# Designing a minibinder for an MPN domain-containing protein

How does a small helical protein hold a surface that is both acidic and oily? The target is an MPN domain-containing protein from Bacillota, possibly one domain of a longer chain. The site offers acidic side chains (D74, E82, E85, E90, E117) around greasy or aromatic ones (Y75, L77, L78, I91, W115), with the basic R71 and R89 close by. A binder has to satisfy the charges without spoiling the oily contacts.

Target sequence: MLWWRRNRREGRPLAAPQRRILIPENIYRRMINHCYEERPLEACGLLVGAAGQVMAGYATDNQARSPVLYRVDDYQLLAAAEEAERRGREITAIYHSHVSSDPVPSQTDIRQATWPEAYYIIISLKGRRPRARAWRIVDGQVSEHRIVIARHYDGEWYDLRRAVQSAGG

The starting binder is an 87-residue minibinder, rich in arginine, that meets this site mostly through its second helix.

Starting binder: DIERFRRFLRRSERFLRRMGRIAIFFRRFERFLRRLERRGNVSERVERLIVRFRLRVHQFRRSYRRAKRRYRSFRRFFRRFARRFDR

Modelled complex:
């Protein structure tokens, strides 16, 4: 058992302040567009930044190639994580889409969440407008956090998808 | 009491130093595995295992950095608090 987990359970330190993730509008729009491009399959990708402020986004391949499951390509995840580290940044969020359901983590999403310090952003494409919600998933415990769209700066967008090329090629 | 908190801080710092040494070892082993991968004689299955190991190393290092930040924040708070009672 990690000492920090035991201390949180036993000592009840100061309540953690409510957290938010700040996403520049151009990144948010690109993330949403990526989700629509992948229909009927779930899209997934990464947001990178520092201190809850997103600075870059990456469209990744969904290794599950599924309308109801996602798995970020391991090679692309590692590459993004290493590049972030070189720039003094981190994986701030992992996003994926729900094509036909609400933007709430499934039991599978919860069981398979392995990045407790990151936000899990779920974009629902159910209905006429996309709806995004941000979650943290720590040891199976789910909490919602606020998304704030920033209009005062732009982020960088990278498309890592190998399957973006035409179906013939 | 104050002295219990000081002992807790010292134990926590020692634990974090051990985590740091483990992180260094994992990075050295990661570099070795990358050299093997670049030589091109590992199977695709082994390559996937290497990538998964490198992801685990990255996650461990991220957790370590976060734990260290939390410890430092708590230590700063405690030191201010203790000074008001050490008068």
């Amino acid at each position: 058992m990690l000492w920090w987990r035991r201390n949180r359970r036993e000592g009840r330190p100061l309540a953690a302040p409510q957290r938010r993730i700040l996403i520049p509008e151009n990144i948010y729009r690109r993330m949403i567009n990526h989700c629509y491009e992948e229909r009927p399959l779930e899209a997934c990708g990464l947001l990178v930044g520092a201190a809850g402020q997103v600075m870059a986004g990456y469209a990744t391949d969904n290794q599950a190639r599924s309308p109801v499951l996602y798995r970020v390509d391991d090679y692309q995840l590692l590459a993004a994580a290493e590049e972030a580290e070189r720039r003094g940044r981190e994986i701030t969020a992992i996003y994926h889409s729900h094509v036909s359901s609400d933007p709430v983590p499934s039991q599978t999403d919860i069981r398979q969440a392995t990045w407790p310090e990151a936000y899990y952003i779920i974009i629902s494409l159910k209905g006429r407008r996309p709806r995004a919600r941000a979650w943290r998933i720590v040891d199976g415990q789910v909490s919602e956090h606020r998304i704030v769209i920033a209009r005062h700066y732009d982020g960088e967008w990278y498309d890592l998808r190998r399957a973006v090329q035409s179906a013939g090629g | 009491d104050i002295e219990r908190f000081r002992r807790f801080l010292r134990r926590s710092e020692r634990f974090l130093r051990r985590m740091g040494r483990i992180a260094i070892f994992f990075r050295r082993f990661e570099r070795f595995l990358r050299r093997l991968e670049r030589r091109g004689n590992v199977s695709e299955r082994v390559e996937r295992l290497i990538v998964r190991f490198r992801l685990r190393v990255h996650q461990f290092r991220r957790s370590y950095r976060r734990a260290k930040r939390r410890y430092r924040s708590f230590r700063r708070f405690f030191r201010r608090f203790a000074r008001r009672f050490d008068r």

Each step below tries swaps on the reference, meaning the best design so far. The structures and the outcomes are all computed, and no experiment has yet tested them.

## F15->Y and R66->H

Q: In helix 1, F15 has no steady target contact. In helix 2, R66 packs on the target's E117 but sits near two like charges, the target's R19 and R136. I'd be much obliged if you could tell me whether F15->Y with R66->H improves the affinity of this binder for the target.

A: No, predicted affinity is steady, and the reference stays as it is. H66 keeps its packing on the target's E117 and gains an H-bond to E90, while Y15 still touches nothing steadily. The new H-bond probably makes up for the lost arginine charge.

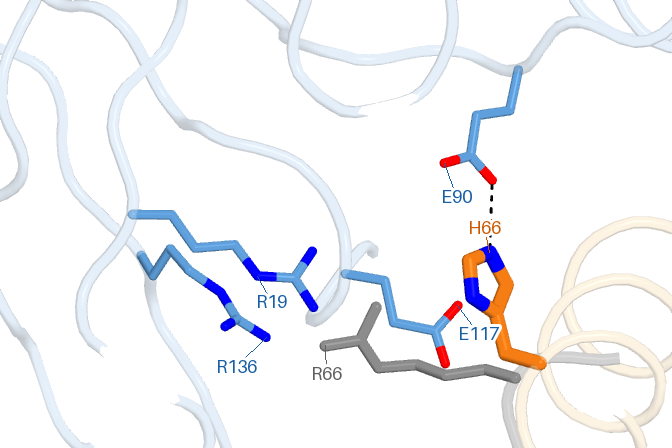
Close-up of R66->H, with the old side chain in gray, the new one in orange and the target's R19, E90, E117 and R136 in blue. These views use one predicted model apiece and draw its polar contacts as dashes; the text follows the consensus of the predictions, so the two can differ.

## S12->M and E47->F

Q: S12, in helix 1, has no steady target contact, and E47, in helix 2, only grazes the target's Y75. Is binding impaired by S12->M and E47->F together?

A: No, it's preserved, according to the model, though the reference is not replaced. F47 now packs on the target's Y75, one aromatic ring against another, and M12 still makes no steady contact. The extra packing seems to be worth little here.

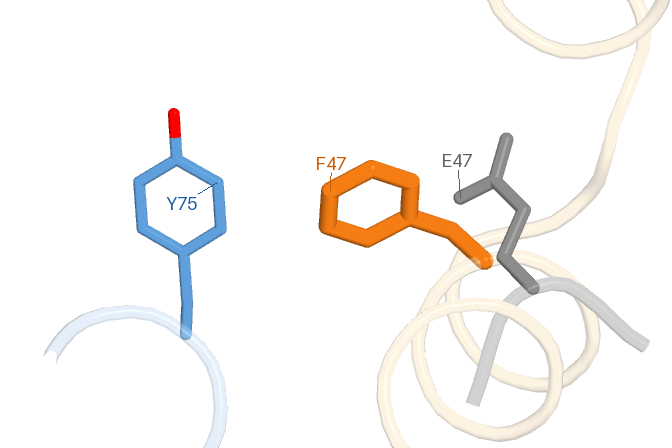
Close-up of E47->F beside the target's Y75.

## S12->A and R62->Q

Q: S12 is the same contact-free residue of helix 1. R62, in helix 2, does a great deal: a salt bridge with the target's E90, H-bonds to the backbone of I91 and E117, and packing on W115, E117 and A118. Are S12->A and R62->Q likely to make the binder stickier toward the target?

A: Yes, it is predicted to be stickier, and both swaps enter the reference. Q62 gives up the salt bridge but keeps the H-bond to the backbone of the target's I91, and packs on E90, I91 and W115. Nearby, H58 gains an H-bond to the target's E85, Q59 one to T114, and R66 one to the backbone of E117. A neutral polar side chain may suit this mixed spot better than a charged one, though A12 arrives in the same step.

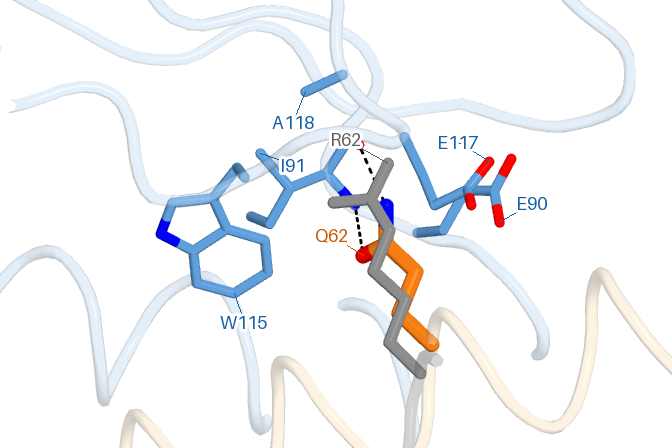
Close-up of R62->Q among the target's E90, I91, W115, E117 and A118.

## E30->R and R48->H

Q: E30, in helix 1, lies near a like charge, the target's E82. R48, in helix 2, just brushes the target's Y75. Does this pair of swaps, E30->R and R48->H, improve affinity for the target?

A: No, affinity is predicted to drop, so the reference stands. Yet the new contacts look good: R30 forms a salt bridge with the target's E85, and H48 both packs on Y75 and H-bonds to it. The contacts don't explain the loss.

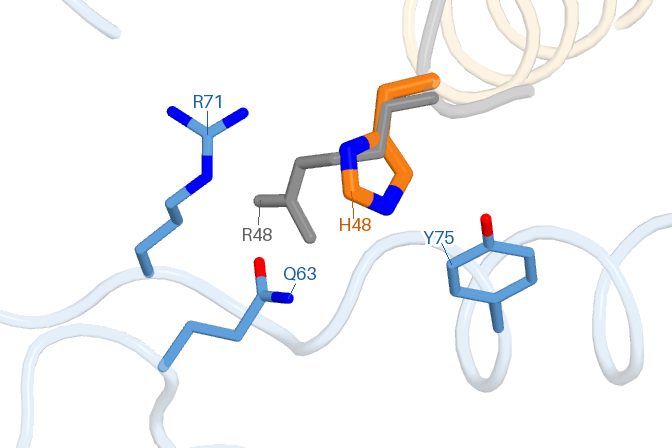
Close-up of R48->H with the target's Q63, R71 and Y75.

## L55->F and S63->P

Q: L55, in helix 2, packs on the target's D74, L77 and L78. S63, further along that helix, has only a slight touch on E117. Is binding impaired by L55->F and S63->P?

A: Yes, badly impaired, by the model's reckoning, and the reference is kept. The prediction no longer settles on a trustworthy arrangement, so no new contacts can be read. Proline fits poorly in the middle of a helix, which may be part of the trouble, but this step can't separate it from the larger ring at 55.

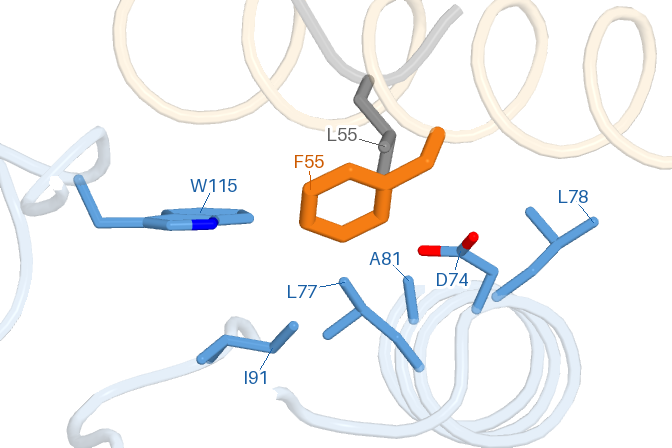
Close-up of L55->F with the target's D74, L77, L78, A81, I91 and W115.

## E47->R and Q62->E

Q: E47 grazes the target's Y75. Q62, now part of the reference, packs on the target's E90, I91 and W115 and H-bonds to the backbone of I91. Are E47->R and Q62->E likely to make the binder stickier?

A: No, the pair is predicted to be less sticky, and neither swap is kept. E62 holds on to the backbone H-bond at the target's I91 but now packs only on E90, and Q59 loses its H-bond to T114. R47 still just grazes Y75, while E44 gains an H-bond to it. A negative side chain against the target's negative E90 is a likely cause.

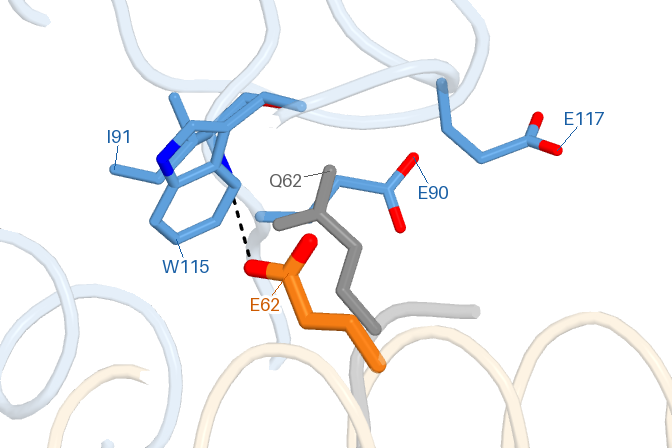
Close-up of Q62->E with the target's E90, I91, W115 and E117.

## L55->R and Q62->K

Q: L55 packs on the target's D74, L77 and L78, and Q62 on E90, I91 and W115, with its H-bond to the backbone of I91. Could you kindly tell me whether L55->R with Q62->K improves affinity?

A: No, affinity is predicted to drop sharply, and the reference is unchanged. The model offers no dependable pose, so the new side chains have no contacts to report. Putting a charge at 55, where leucine met the target's L77 and L78, is a plausible culprit, but K62 may share the blame.

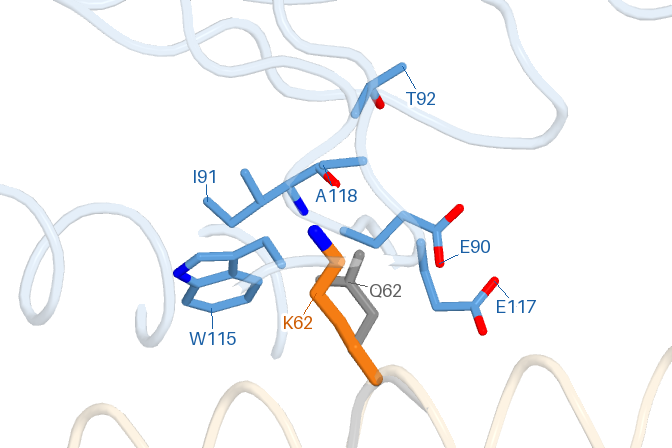
Close-up of Q62->K, laid onto the earlier design's pose, with the target's E90, I91, T92, W115, E117 and A118.

## L55->N and R61->H

Q: L55 has the same oily role against the target's L77 and L78, beside D74. R61, in helix 2, forms a salt bridge with the target's E85. Is binding impaired by L55->N and R61->H?

A: Yes, severely, as far as the model can tell, and the reference holds. Once more the predicted complex is too uncertain to read. Asparagine is polar and a poor match for the target's leucines, while H61 probably answers E85 less firmly than arginine does. The step doesn't show which matters more.

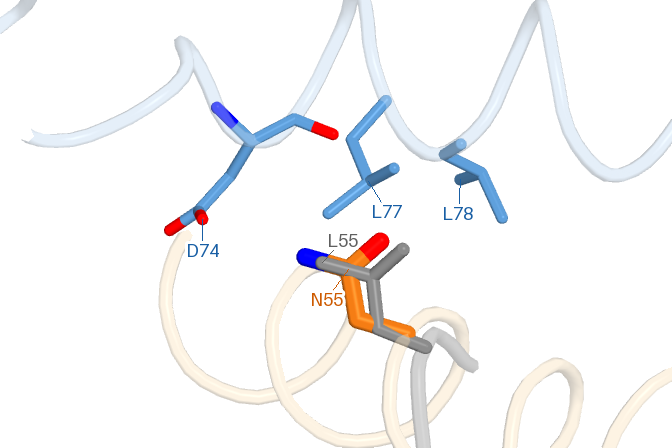
Close-up of L55->N, laid onto the earlier design's pose, with the target's D74, L77 and L78.

## F15->I and R52->E

Q: F15 still has no steady target contact. R52, in helix 2, forms a salt bridge with the target's D74, though the like-charged R71 is close. Are F15->I and R52->E likely to make the binder stickier toward the target?

A: No, likely less sticky, the model predicts, and the reference remains. E52 finds no steady contact, and neither does I15, although R34 picks up a salt bridge with the target's E82. The likely reason is that a negative side chain at 52 can't pair with D74.

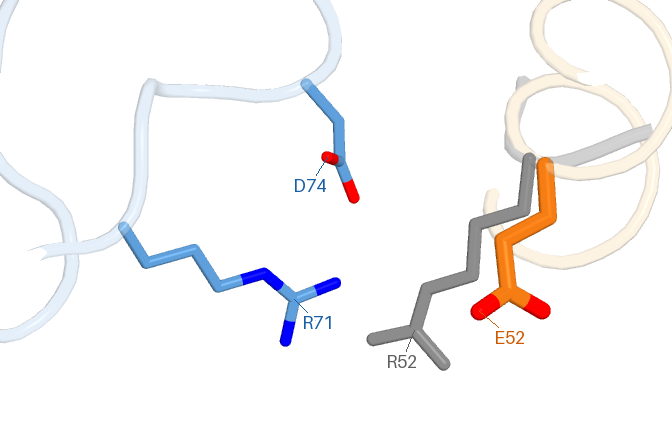
Close-up of R52->E with the target's R71 and D74.

## R52->Y and L55->K

Q: R52 pairs with the target's D74 near R71, and L55 packs on D74, L77 and L78. Does swapping both, R52->Y and L55->K, improve the binder's affinity?

A: No, a large drop in affinity is predicted, and the reference is retained. No reliable pose emerges. Tyrosine lacks the charge that answers the target's D74, and lysine brings a charge to the leucines, so either swap could plausibly do harm.

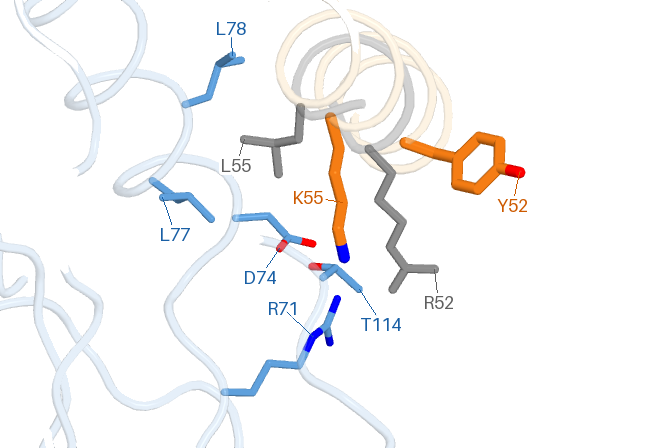
Close-up of L55->K and R52->Y, laid onto the earlier design's pose, with the target's R71, D74, L77, L78 and T114.

## F15->E and L55->I

Q: F15 makes no steady contact, and L55 packs on the target's D74, L77 and L78. Is binding impaired by F15->E and L55->I?

A: Not at all; it's predicted to be enhanced, and both swaps join the reference. I55 packs on the same three target residues, E15 comes just within reach of the target's N7, and the whole pose shifts. Isoleucine keeps the side chain oily and about the same size, which explains why contact survives but not why the prediction improves.

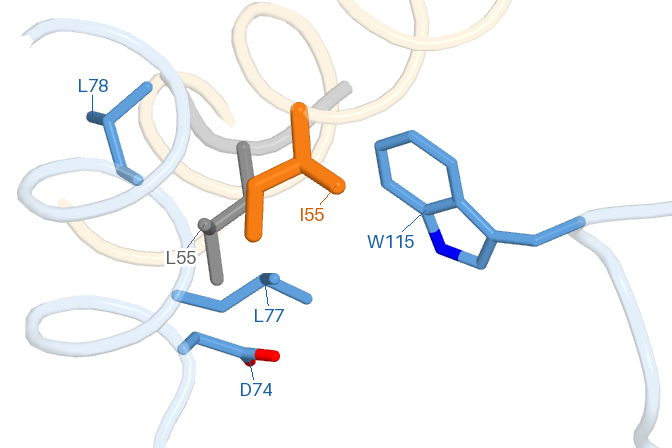
Close-up of L55->I with the target's D74, L77, L78 and W115.

## I55->W and Q62->E

Q: I55 now covers the target's D74, L77 and L78, while Q62 packs on E90, I91 and W115 and H-bonds to the backbone of I91. Are I55->W and Q62->E likely to make the binder stickier?

A: No, far less sticky, on the model's prediction, and the reference is untouched. The pose can't be trusted, so its contacts go unread. Tryptophan is oily but much bulkier than isoleucine, and may not fit; E62 again brings a negative charge toward the target's E90.

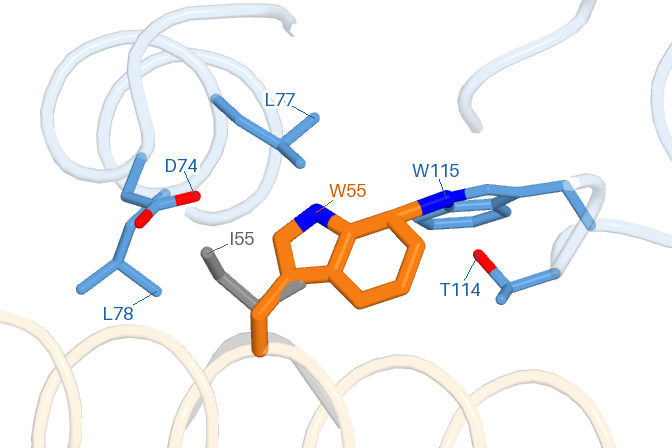
Close-up of I55->W with the target's D74, L77, L78, T114 and W115.

## I55->F and Q59->R

Q: I55 packs on the target's D74, L77 and L78. Q59, one helical turn on, H-bonds to T114 and packs on W115. Is affinity improved by I55->F and Q59->R?

A: No, predicted affinity falls steeply, and the reference stays. The modelled complex is again unsettled. Phenylalanine's larger ring may be too big for the space at 55, but R59 changes at the same time and could contribute.

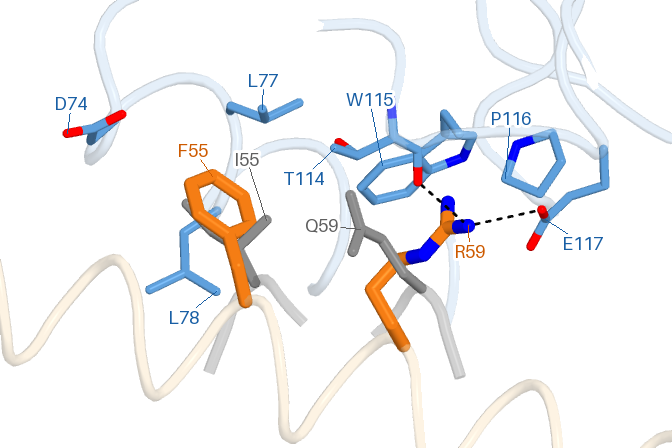
Close-up of I55->F and Q59->R with the target's D74, L77, L78, T114, W115, P116 and E117.

## R66->A and F77->Q

Q: In the shifted pose, R66 forms salt bridges with the target's E90 and E117 and packs on E117, with the like-charged R19 nearby. F77, late in helix 2, has no steady target contact. Is binding impaired by R66->A and F77->Q?

A: No, the model expects it to be enhanced, and both swaps are carried forward. A66 still packs on the target's E117, and Q77 touches nothing steadily. The pose shifts again: R54 loses its salt bridge with the target's E82, and E30 moves clear of that like charge. With salt bridges lost, the contacts don't explain the gain, and the two swaps can't be told apart.

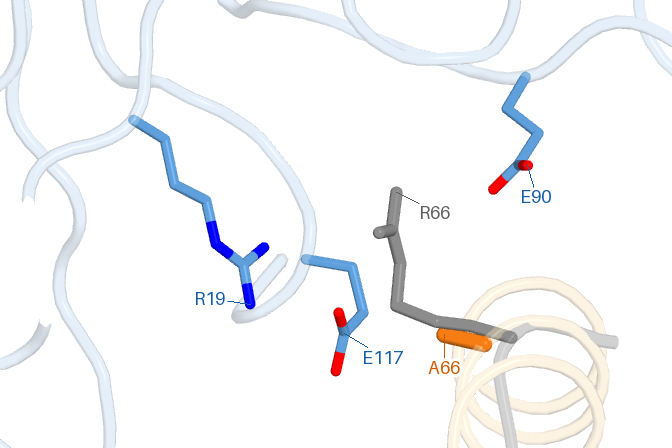
Close-up of R66->A with the target's R19, E90 and E117.

## Q59->I and R69->Y

Q: Q59 H-bonds to the target's T114 and packs on T114 and W115. R69, in helix 2, forms a salt bridge with the target's E90. Are Q59->I and R69->Y likely to make the binder stickier?

A: No, much less sticky, by prediction, and the reference is kept. No firm pose comes out. The isoleucine side chain can't H-bond to T114, and tyrosine lacks the positive charge that pairs with E90, so each swap probably removes something useful.

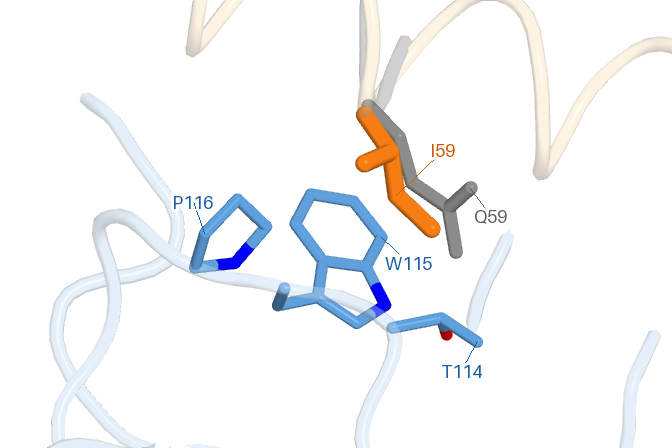
Close-up of Q59->I, laid onto the earlier design's pose, with the target's T114, W115 and P116.

## R11->A and H58->I

Q: R11, in helix 1, has no steady target contact. H58, in helix 2, packs on the target's A81, E82 and E85 and H-bonds to E85. Would R11->A and H58->I improve affinity for the target?

A: No, affinity is predicted to hold steady, and the reference doesn't change. I58 packs on the same three target residues without the H-bond to E85, and A11 still makes no steady contact. Q59 gains an H-bond to the backbone of the target's T114, which may offset the loss.

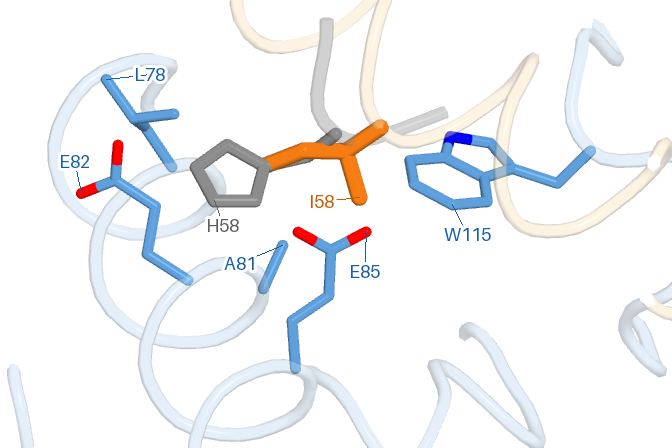
Close-up of H58->I with the target's L78, A81, E82, E85 and W115.

## Which design comes out on top?

The best design is the reference as it stands after R66->A and F77->Q. It differs from the start by S12->A, F15->E, L55->I, R62->Q, R66->A and F77->Q, and is predicted to bind far better than the start.

Final binder: DIERFRRFLRRAERELRRMGRIAIFFRRFERFLRRLERRGNVSERVERLIVRFRIRVHQFRQSYRAAKRRYRSFRRQFRRFARRFDR

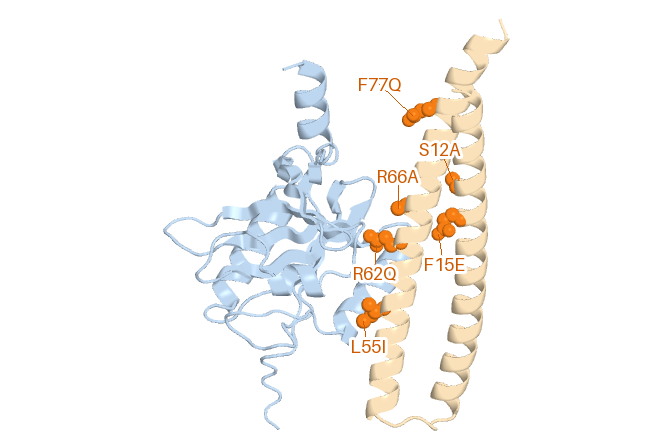
The whole final complex, with the target in pale blue, the binder in pale orange and the side chains that differ from the start as orange spheres.

## What does this target want from a binder?

The predictions favor a second helix that is oily at its center and positive around it. Position 55 is the most sensitive spot tried. Leucine and isoleucine both pack on the target's D74, L77 and L78, while asparagine, lysine, arginine, phenylalanine and tryptophan all come with large predicted losses. Each of those had a partner swap, but the pattern favors a mid-sized, oily side chain. V51 packs beside it, on D74, Y75 and L78, and is untested.

Around that center, arginines answer the target's acids: R52 meets D74, R61 and R65 meet E85, R69 meets E90 and R70 meets E117. Swaps at 52, 61 and 69 all accompany predicted losses, never in isolation; 65 and 70 are untested.

Near the target's I91, T114 and W115, the predictions favor neutral, polar side chains. Q62 does better than arginine there, and glutamate and lysine come with losses. Q59 also looks worth keeping, since arginine and isoleucine both fare badly, again with partners.

More positive charge is not always better. At 66, histidine holds steady and alanine comes with a gain, so arginine isn't needed. Position 58 accepts histidine or isoleucine. Things to avoid, then, are charge or bulk at 55, a negative residue facing D74 or E90, and proline within the helix, though that last caution rests mainly on general chemistry.